# Designing a Minibinder Against an Actinomycete Aldo/Keto Reductase

A single arginine stands out on this target surface: a positive charge at the edge of a largely greasy patch, with an acidic residue nearby. The target was an aldo/keto reductase from Actinomycetes, a member of an enzyme family that typically uses NADPH to reduce carbonyl groups. All structures and binding effects described here were computed, and none was measured.

Target sequence: MVGAVGAGMNQAAMLTRFVRRLDLDVVLCAGRYTLLDRSVLEELMPACAERGTSVVIGGVYNSGLLAGGTTYDYAPAPAAIRERVARLRRVCDRHGVPLAAAALRLPFGHPAVAGVLVGCRTPAEAENNAASFGREVPGALWTDLREEGLLDAAVPAPP

Starting minibinder sequence: GYYVRADVEQRRDKNGIFLIIKIELIDDDTGEIVLPVVLILNVDGPGKDLNKPPLVLLYEDEDGDPYAIEVEKDDDSDEDDYKVTVTLRKLPNN

The predicted pose of the binder on its target:
Amino acid sequence: MVGAVGAGMNQAAMLTRFVRRLDLDVVLCAGRYTLLDRSVLEELMPACAERGTSVVIGGVYNSGLLAGGTTYDYAPAPAAIRERVARLRRVCDRHGVPLAAAALRLPFGHPAVAGVLVGCRTPAEAENNAASFGREVPGALWTDLREEGLLDAAVPAPP
Amino acid sequence: GYYVRADVEQRRDKNGIFLIIKIELIDDDTGEIVLPVVLILNVDGPGKDLNKPPLVLLYEDEDGDPYAIEVEKDDDSDEDDYKVTVTLRKLPNN
């Protein structure tokens, strides 16, 4: 019985090989389905959709960057990344939506995604993350992201 | 050792039915919360039925001792009231 499979940056390709060879019920992939990185969509998600394997997405905030942090892989985020986050935040602000709330919702646009997992440092962070998911995200937000070149047309988004 | 505590909130919106599960691992000796985690599950989506098998989260404490946190939808759940059992099991060390 397989309940979950943890994945680093390199394991999406390995998870894809396992999904194609083993009838897995669920896999976990971290950090590859975010407002900044959708590389999970290249091979893993199509393979999971074809096989009926569900996906749990971790690392939706890119080491906290999308939740208000300033680090990226334990270092200061590069300028280009900081600028892209600022652009994402401005679109979210126009809709009254915190950036973290949009980050939590994005993966659920894909039919193979069964869930999102957020590791927290404190119980207060857990409460804040749970509350952030309670914020509805209007479809117009995703449309605006696409129009500004912040979300490719091929990326599924929630309605 | 440890014990697990979970708080489950069900939400319905335009995107589906979701369970927001706050899971806390508590140290028996100190009463401290050592692992707060939020698990958000879409229970009416096209994905696999999470009732079989249980969803398992793996945790290793500071001493290197491994544990499994198992999340399973109860048999008596329905669309209006999903119930979840969260259990903790110590795994064998190597």

The arginine is R105 of the target. In the starting model, the binder's D13 formed a salt bridge with it and N15 a hydrogen bond, although D13 also lay close to the target's acidic E136. Beside this polar corner, binder residues F18, I20 and I40 covered the target's F108 and F133. The binder's third strand, from position 36 to 42, paired backbone to backbone with the target strand running from A114 to C120, while V37 and L39 packed on L117. At the far end, the binder's P53 rested on D25.

Each step below made two substitutions in the baseline, the best-ranked design so far.

## Step 1: P53E + L55F

This step changed loop residue P53 and strand residue L55, near the target's D25 and V26. The design ranked level with the baseline, which stayed in place. P53 had packed on D25; E53 put a second negative charge beside it. L55 had hardly reached V26, whereas F55 packed on both V26 and V56. The added aromatic packing may have been offset by the charge repulsion.

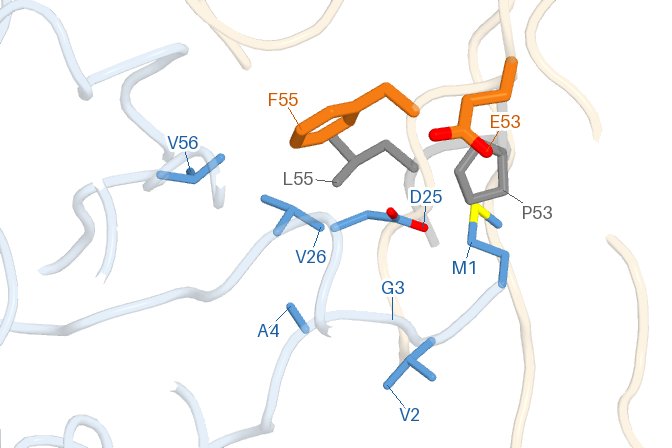
Close-up of P53E and L55F, with the old side chains in gray, the new ones in orange and target residues including D25, V26 and V56 in blue. Only one of the repeated predictions is pictured each time, with dashes for its possible hydrogen bonds; the description keeps to bonds found in a majority of the models.

## Step 2: P36E + V37P

These neighbors opened the binder's third strand, opposite the target's L117 to P123. The modelled interface improved, and the double substitution became the new baseline. P36 had paired through its backbone with C120; E36 lost that pairing, but its side chain hydrogen-bonded to the backbone of T122. P37 gave up V37's packing on L117. Elsewhere, L57 moved from L117 to V26 and V56. The new polar contact from E36 may have helped, but the two substitutions were never separated.

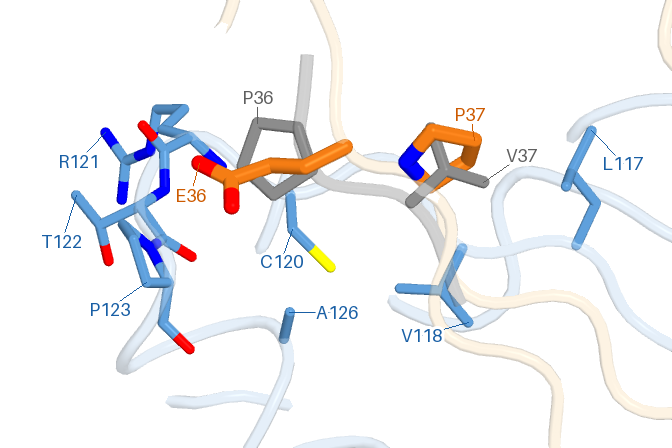
Close-up of P36E and V37P beside target residues L117, C120, T122 and P123.

## Step 3: I20T + L41Y

I20 faced the target's A130 and F133, and L41 sat near A114 and G115. With both replaced, the design was far inferior by the score, so the baseline was kept. T20 still packed on A130 but lost F133. Y41 gained packing on A114, and E36 regained its backbone pairing with C120. Those gains did not rescue the design, perhaps because the smaller, more polar threonine covered the aromatic ring poorly.

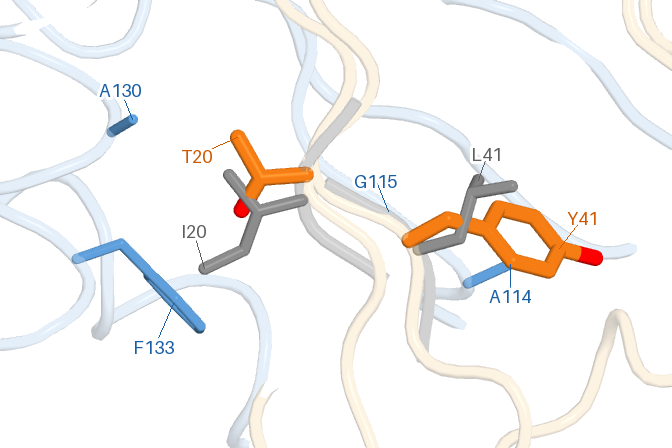
Close-up of I20T and L41Y, with target residues A114, G115, A130 and F133.

## Step 4: R11E + V56E

Two acidic residues were introduced, one on the first strand and one on the fourth. Predicted affinity held steady, and the baseline did not change. R11 had packed on G134 and hydrogen-bonded to its backbone, while sitting uncomfortably near the like-charged R105. E11 only brushed G134. At position 56, a backbone pairing with the target's A4 gave way to packing on M1. Relief of the repulsion between arginines may have balanced the lost contacts.

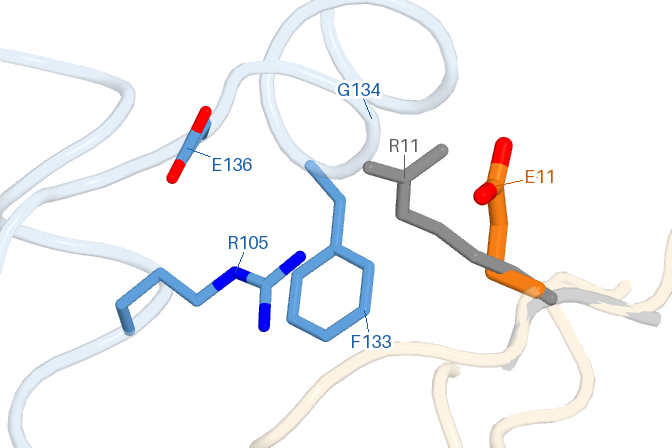
Close-up of R11E, with target residues R105, F133, G134 and E136.

## Step 5: P37V + K48L

Here position 37 returned to valine, with E36 still in place, and loop residue K48 became leucine. The new design outperformed the baseline in silico and replaced it. P37 had made only slight contact with L117, V118 and C120; V37 packed on L117. L48 kept K48's packing on A114. E36 recovered its backbone pairing with C120 but lost the side-chain hydrogen bond to T122. Valine's greasy contact with L117 probably contributed, though K48L may have as well.

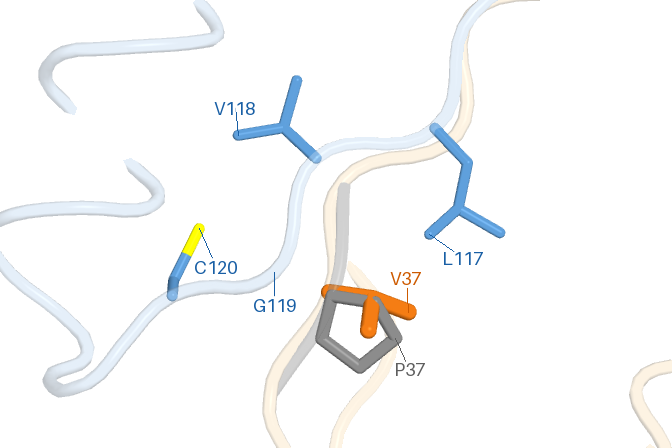
Close-up of P37V, with target residues L117, V118, G119 and C120.

## Step 6: R11Y + P54H

An aromatic residue was tried at position 11, along with a histidine in the loop at 54. The pair ranked lower, and the baseline was retained. Y11 kept the hydrogen bond to the G134 backbone, added packing on F133 and removed the like charge near R105. Position 54 had no steady target contact before or after. On local contacts alone, the decline is hard to explain; K14's lost hydrogen bond to the V137 backbone is one possible clue.

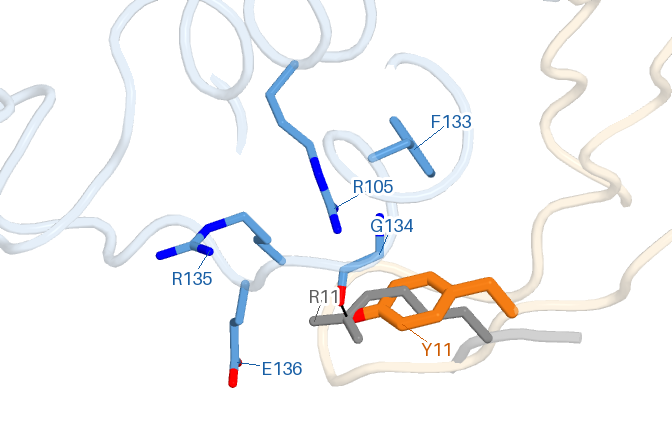
Close-up of R11Y, with target residues R105, F133, G134 and E136.

## Step 7: V37L + L41A

This step lengthened the side chain at 37 and shortened the one at 41. The modelled interface deteriorated sharply, so neither substitution was carried forward. Yet L37 still packed on L117, and A41 touched A114 and G115 as lightly as L41 had. Losses appeared elsewhere: K22 left A130, P46 left P111 and L57 left V26. The contacts at the two changed positions do not account for so large a drop.

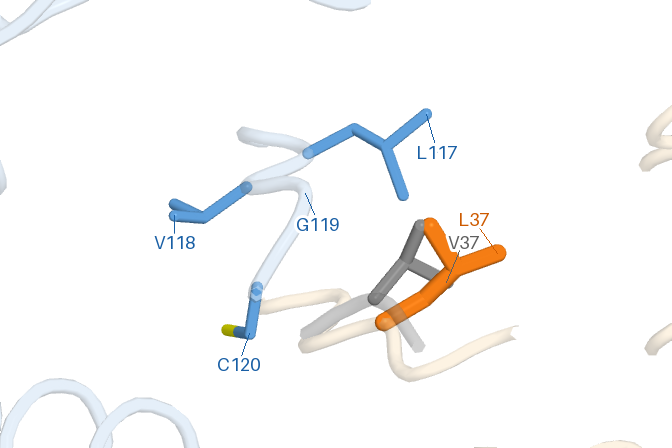
Close-up of V37L, with target residues L117, V118, G119 and C120.

## Step 8: E36R + L55Q

The charge at position 36 was reversed, and L55 was made polar. The result was on a par with the baseline, which remained. R36 preserved E36's backbone pairing with C120 and its packing on C120, T122, P123 and A126, and its side chain added a hydrogen bond to the R121 backbone. Q55 lost L55's firm packing on V26. The gain at 36 may have compensated for the weaker greasy contact at 55.

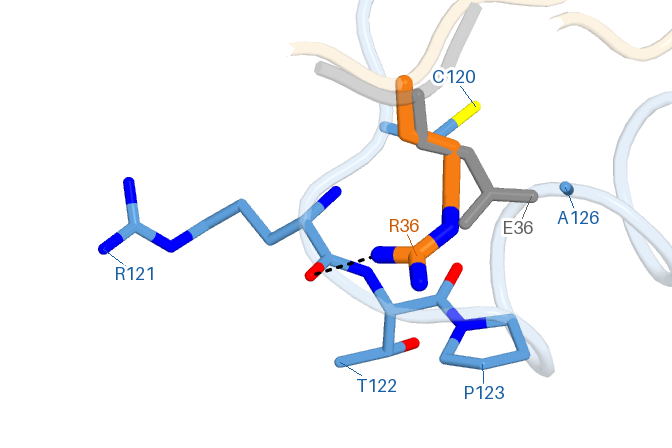
Close-up of E36R, with target residues C120, R121, T122, P123 and A126.

## Step 9: G47A + P53K

Both substitutions fell in loops, one near the target's A112 to A114 and the other near D25. The design ranked higher and became the baseline. A47 lost G47's backbone pairing with P111 but kept its backbone hydrogen bond to S54 and packed on A112, V113 and A114. P53 had only grazed M1 and V2; K53 formed a salt bridge with D25. Opposite charge suits that aspartate, so K53 plausibly helped, but A47 may deserve part of the credit.

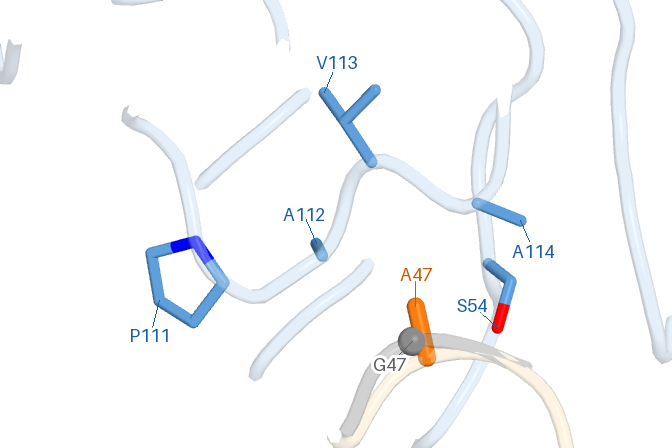
Close-up of G47A, with target residues S54, P111, A112, V113 and A114.

## Step 10: K14E + L48E

Two more acids were tested, both in loops. The design fell far below the baseline, which stayed. K14 had hydrogen-bonded to the backbones of V137 and P159; E14 lost both bonds and sat near the like-charged E136. L48's faint touch on A114 vanished too. N15 also lost its hydrogen bonds to R105 and the P159 backbone. Repulsion between E14 and E136 is a likely contributor.

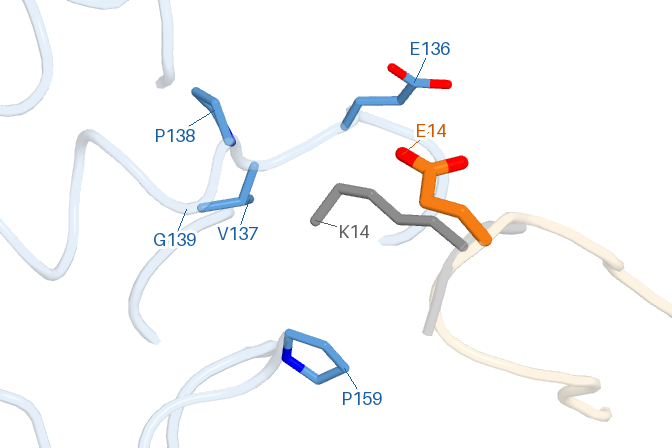
Close-up of K14E, with target residues E136, V137, P138 and P159.

## Step 11: E36D + L57E

One acid was shortened, and a greasy strand residue became acidic. Predicted affinity neither rose nor fell appreciably, leaving the baseline as it was. D36 kept the backbone pairing and packing with C120 but no longer packed on T122, P123 or A126, as expected of a shorter side chain. E57 still packed on V56 and exchanged V26 for L28. Why these losses cost so little is not evident from the contacts.

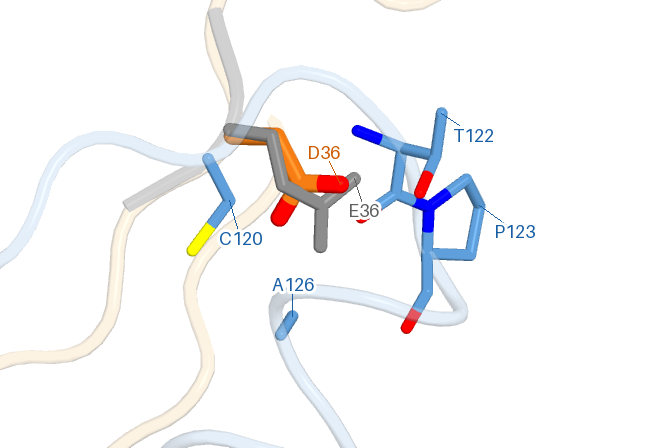
Close-up of E36D, with target residues C120, T122, P123 and A126.

## Step 12: R11Y + I20L

Y11 was tried again, this time with leucine at position 20. The design matched the baseline without displacing it. Y11 packed on F133 and G134, and its hydrogen bond now went to the backbone of A130. L20 packed on A130 and F133 just as I20 had. The similar size and greasiness of the two side chains may explain why the exchange was tolerated.

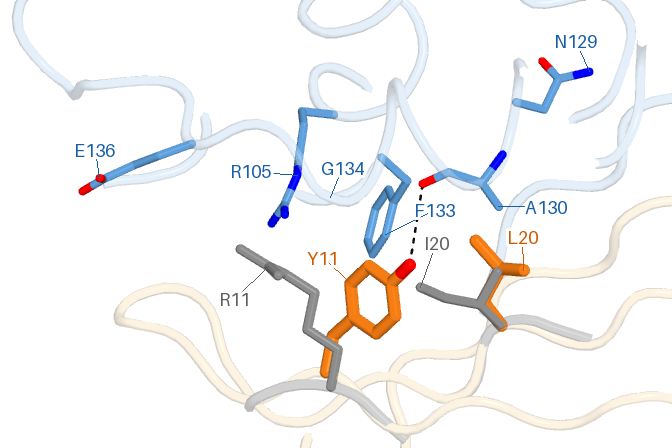
Close-up of R11Y and I20L, with target residues R105, A130, F133 and G134.

## Step 13: I20P + A47S

Position 20 received a proline, and A47 a hydroxyl group. The combination underperformed in silico, and the baseline held. P20 lost the packing on A130 and barely met F133. S47 kept the backbone hydrogen bond to S54, and its side chain formed new ones to the backbones of P111, V113 and A114. Those extra polar contacts did not prevent the decline, which may reflect the lost greasy cover at position 20.

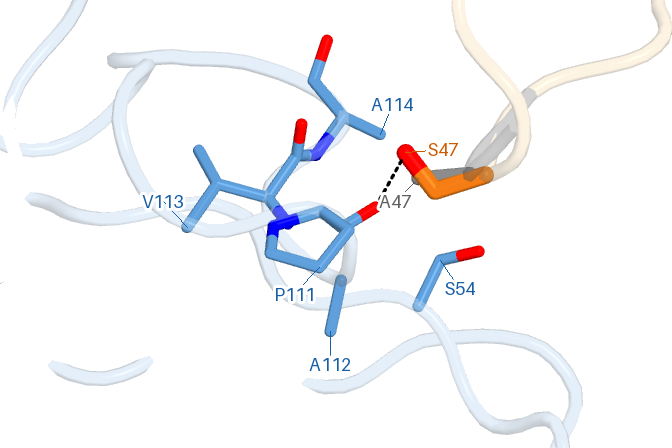
Close-up of A47S, with target residues S54, P111, A112, V113 and A114.

## Step 14: D13N + L58Q

Here the acid facing R105 lost its charge, and L58 became polar. The score barely distinguished the design from the baseline, which was kept. N13 had no steady target contact, so the salt bridge disappeared, and K14 lost its hydrogen bonds to V137 and P159. L58 had touched the target only lightly, as did Q58. I40 gained packing on L104, but the contacts do not clearly explain the even result.

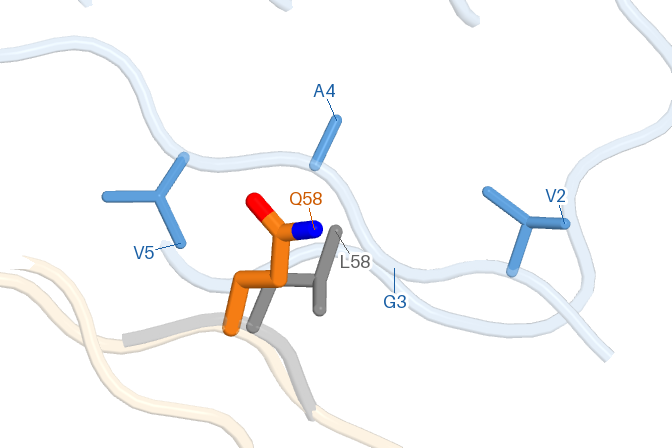
Close-up of L58Q, with target residues V2, G3, A4 and V5.

## Step 15: D13Q + L55G

A longer neutral side chain replaced D13, while L55 was cut back to glycine. This version was inferior by the score and was not adopted. Q13 hydrogen-bonded to R105 and to the F133 backbone, but the salt bridge was gone. G55 lost the packing on V26, and K14 again lost its two hydrogen bonds. The missing side chain at 55 may have contributed.

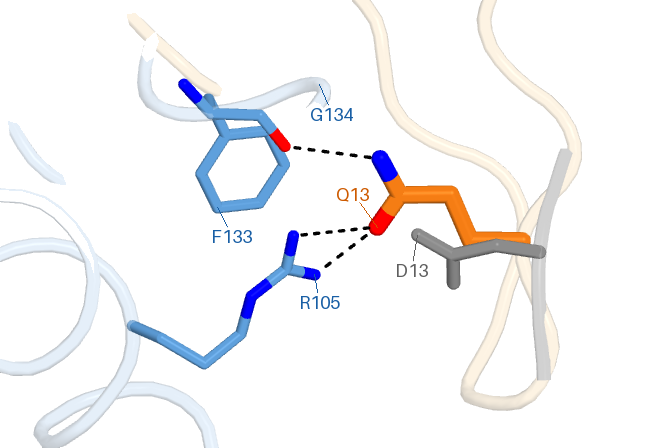
Close-up of D13Q, with target residues R105, F133 and G134.

## Step 16: L39R + A47M

A charged residue was placed over L117, and a longer one in the loop at 47. Predicted affinity fell steeply, and the baseline was unchanged. R39 still packed on L117, while M47 moved onto G52, T53 and S54, keeping A112 but losing V113 and A114. L55 and L57 both lost V26. Placing a positive charge against greasy L117 was probably unfavorable, though M47 may share the blame.

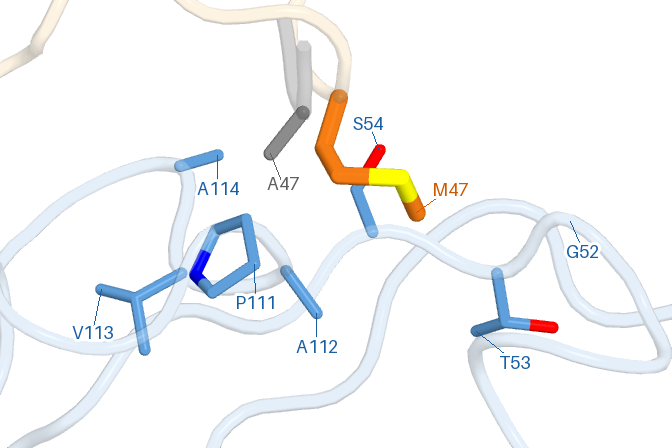
Close-up of A47M, with target residues G52, T53, S54, A112, V113 and A114.

## The Final Design

The best-ranked design was the baseline set at step 9. It differed from the start by P36E, G47A, K48L and P53K, with V37 restored, and it ranked far better than the starting design in silico.

Final minibinder sequence: GYYVRADVEQRRDKNGIFLIIKIELIDDDTGEIVLEVVLILNVDGPALDLNKKPLVLLYEDEDGDPYAIEVEKDDDSDEDDYKVTVTLRKLPNN

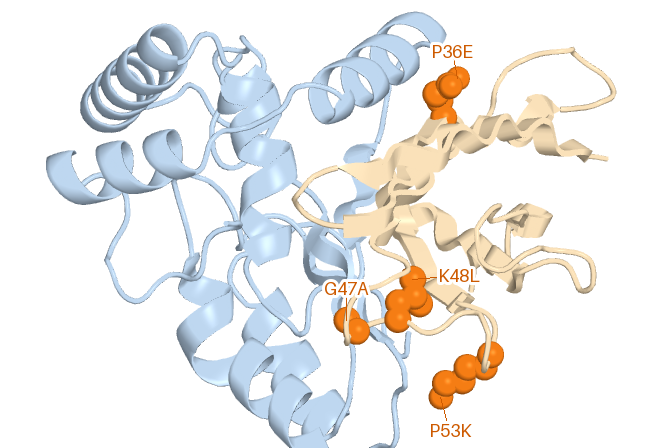
The whole final complex, with the target in pale blue, the binder in pale orange and the side chains that differ from the start as orange spheres.

## What This Target Wants From a Binder

The predictions favored a greasy core framed by well-placed polar contacts. Position 20 called for a bulky aliphatic side chain against A130 and F133: leucine was tolerated, while the designs with threonine or proline ranked lower. Valine at 37 and leucine at 39 suited L117. Leucine at 37 and arginine at 39 appeared in much poorer designs, but each had a partner substitution.

Around that core, K14 was worth keeping for its hydrogen bonds to the V137 and P159 backbones, and an acid there risked repulsion from E136. K53 suited D25, where glutamate had brought no gain. Small alanine at 47 fitted beside A112 to A114; serine and methionine came in weaker designs, again with partners that could be responsible.

Other positions were more forgiving. Glutamate, aspartate and arginine all served at 36, where the backbone pairing with C120 persisted. Position 11 accepted glutamate, but tyrosine gave mixed results. D13's salt bridge with R105 looked sensible, yet losing it did not always lower the rank. At 55, phenylalanine and glutamine were neutral in their pairs, while glycine accompanied a decline.

The predictions therefore favor preserving the greasy contacts with F133 and L117, matching charge at D25, and avoiding new acids near E136. Because every step paired two substitutions, testing them singly would be the natural way to firm up these lessons.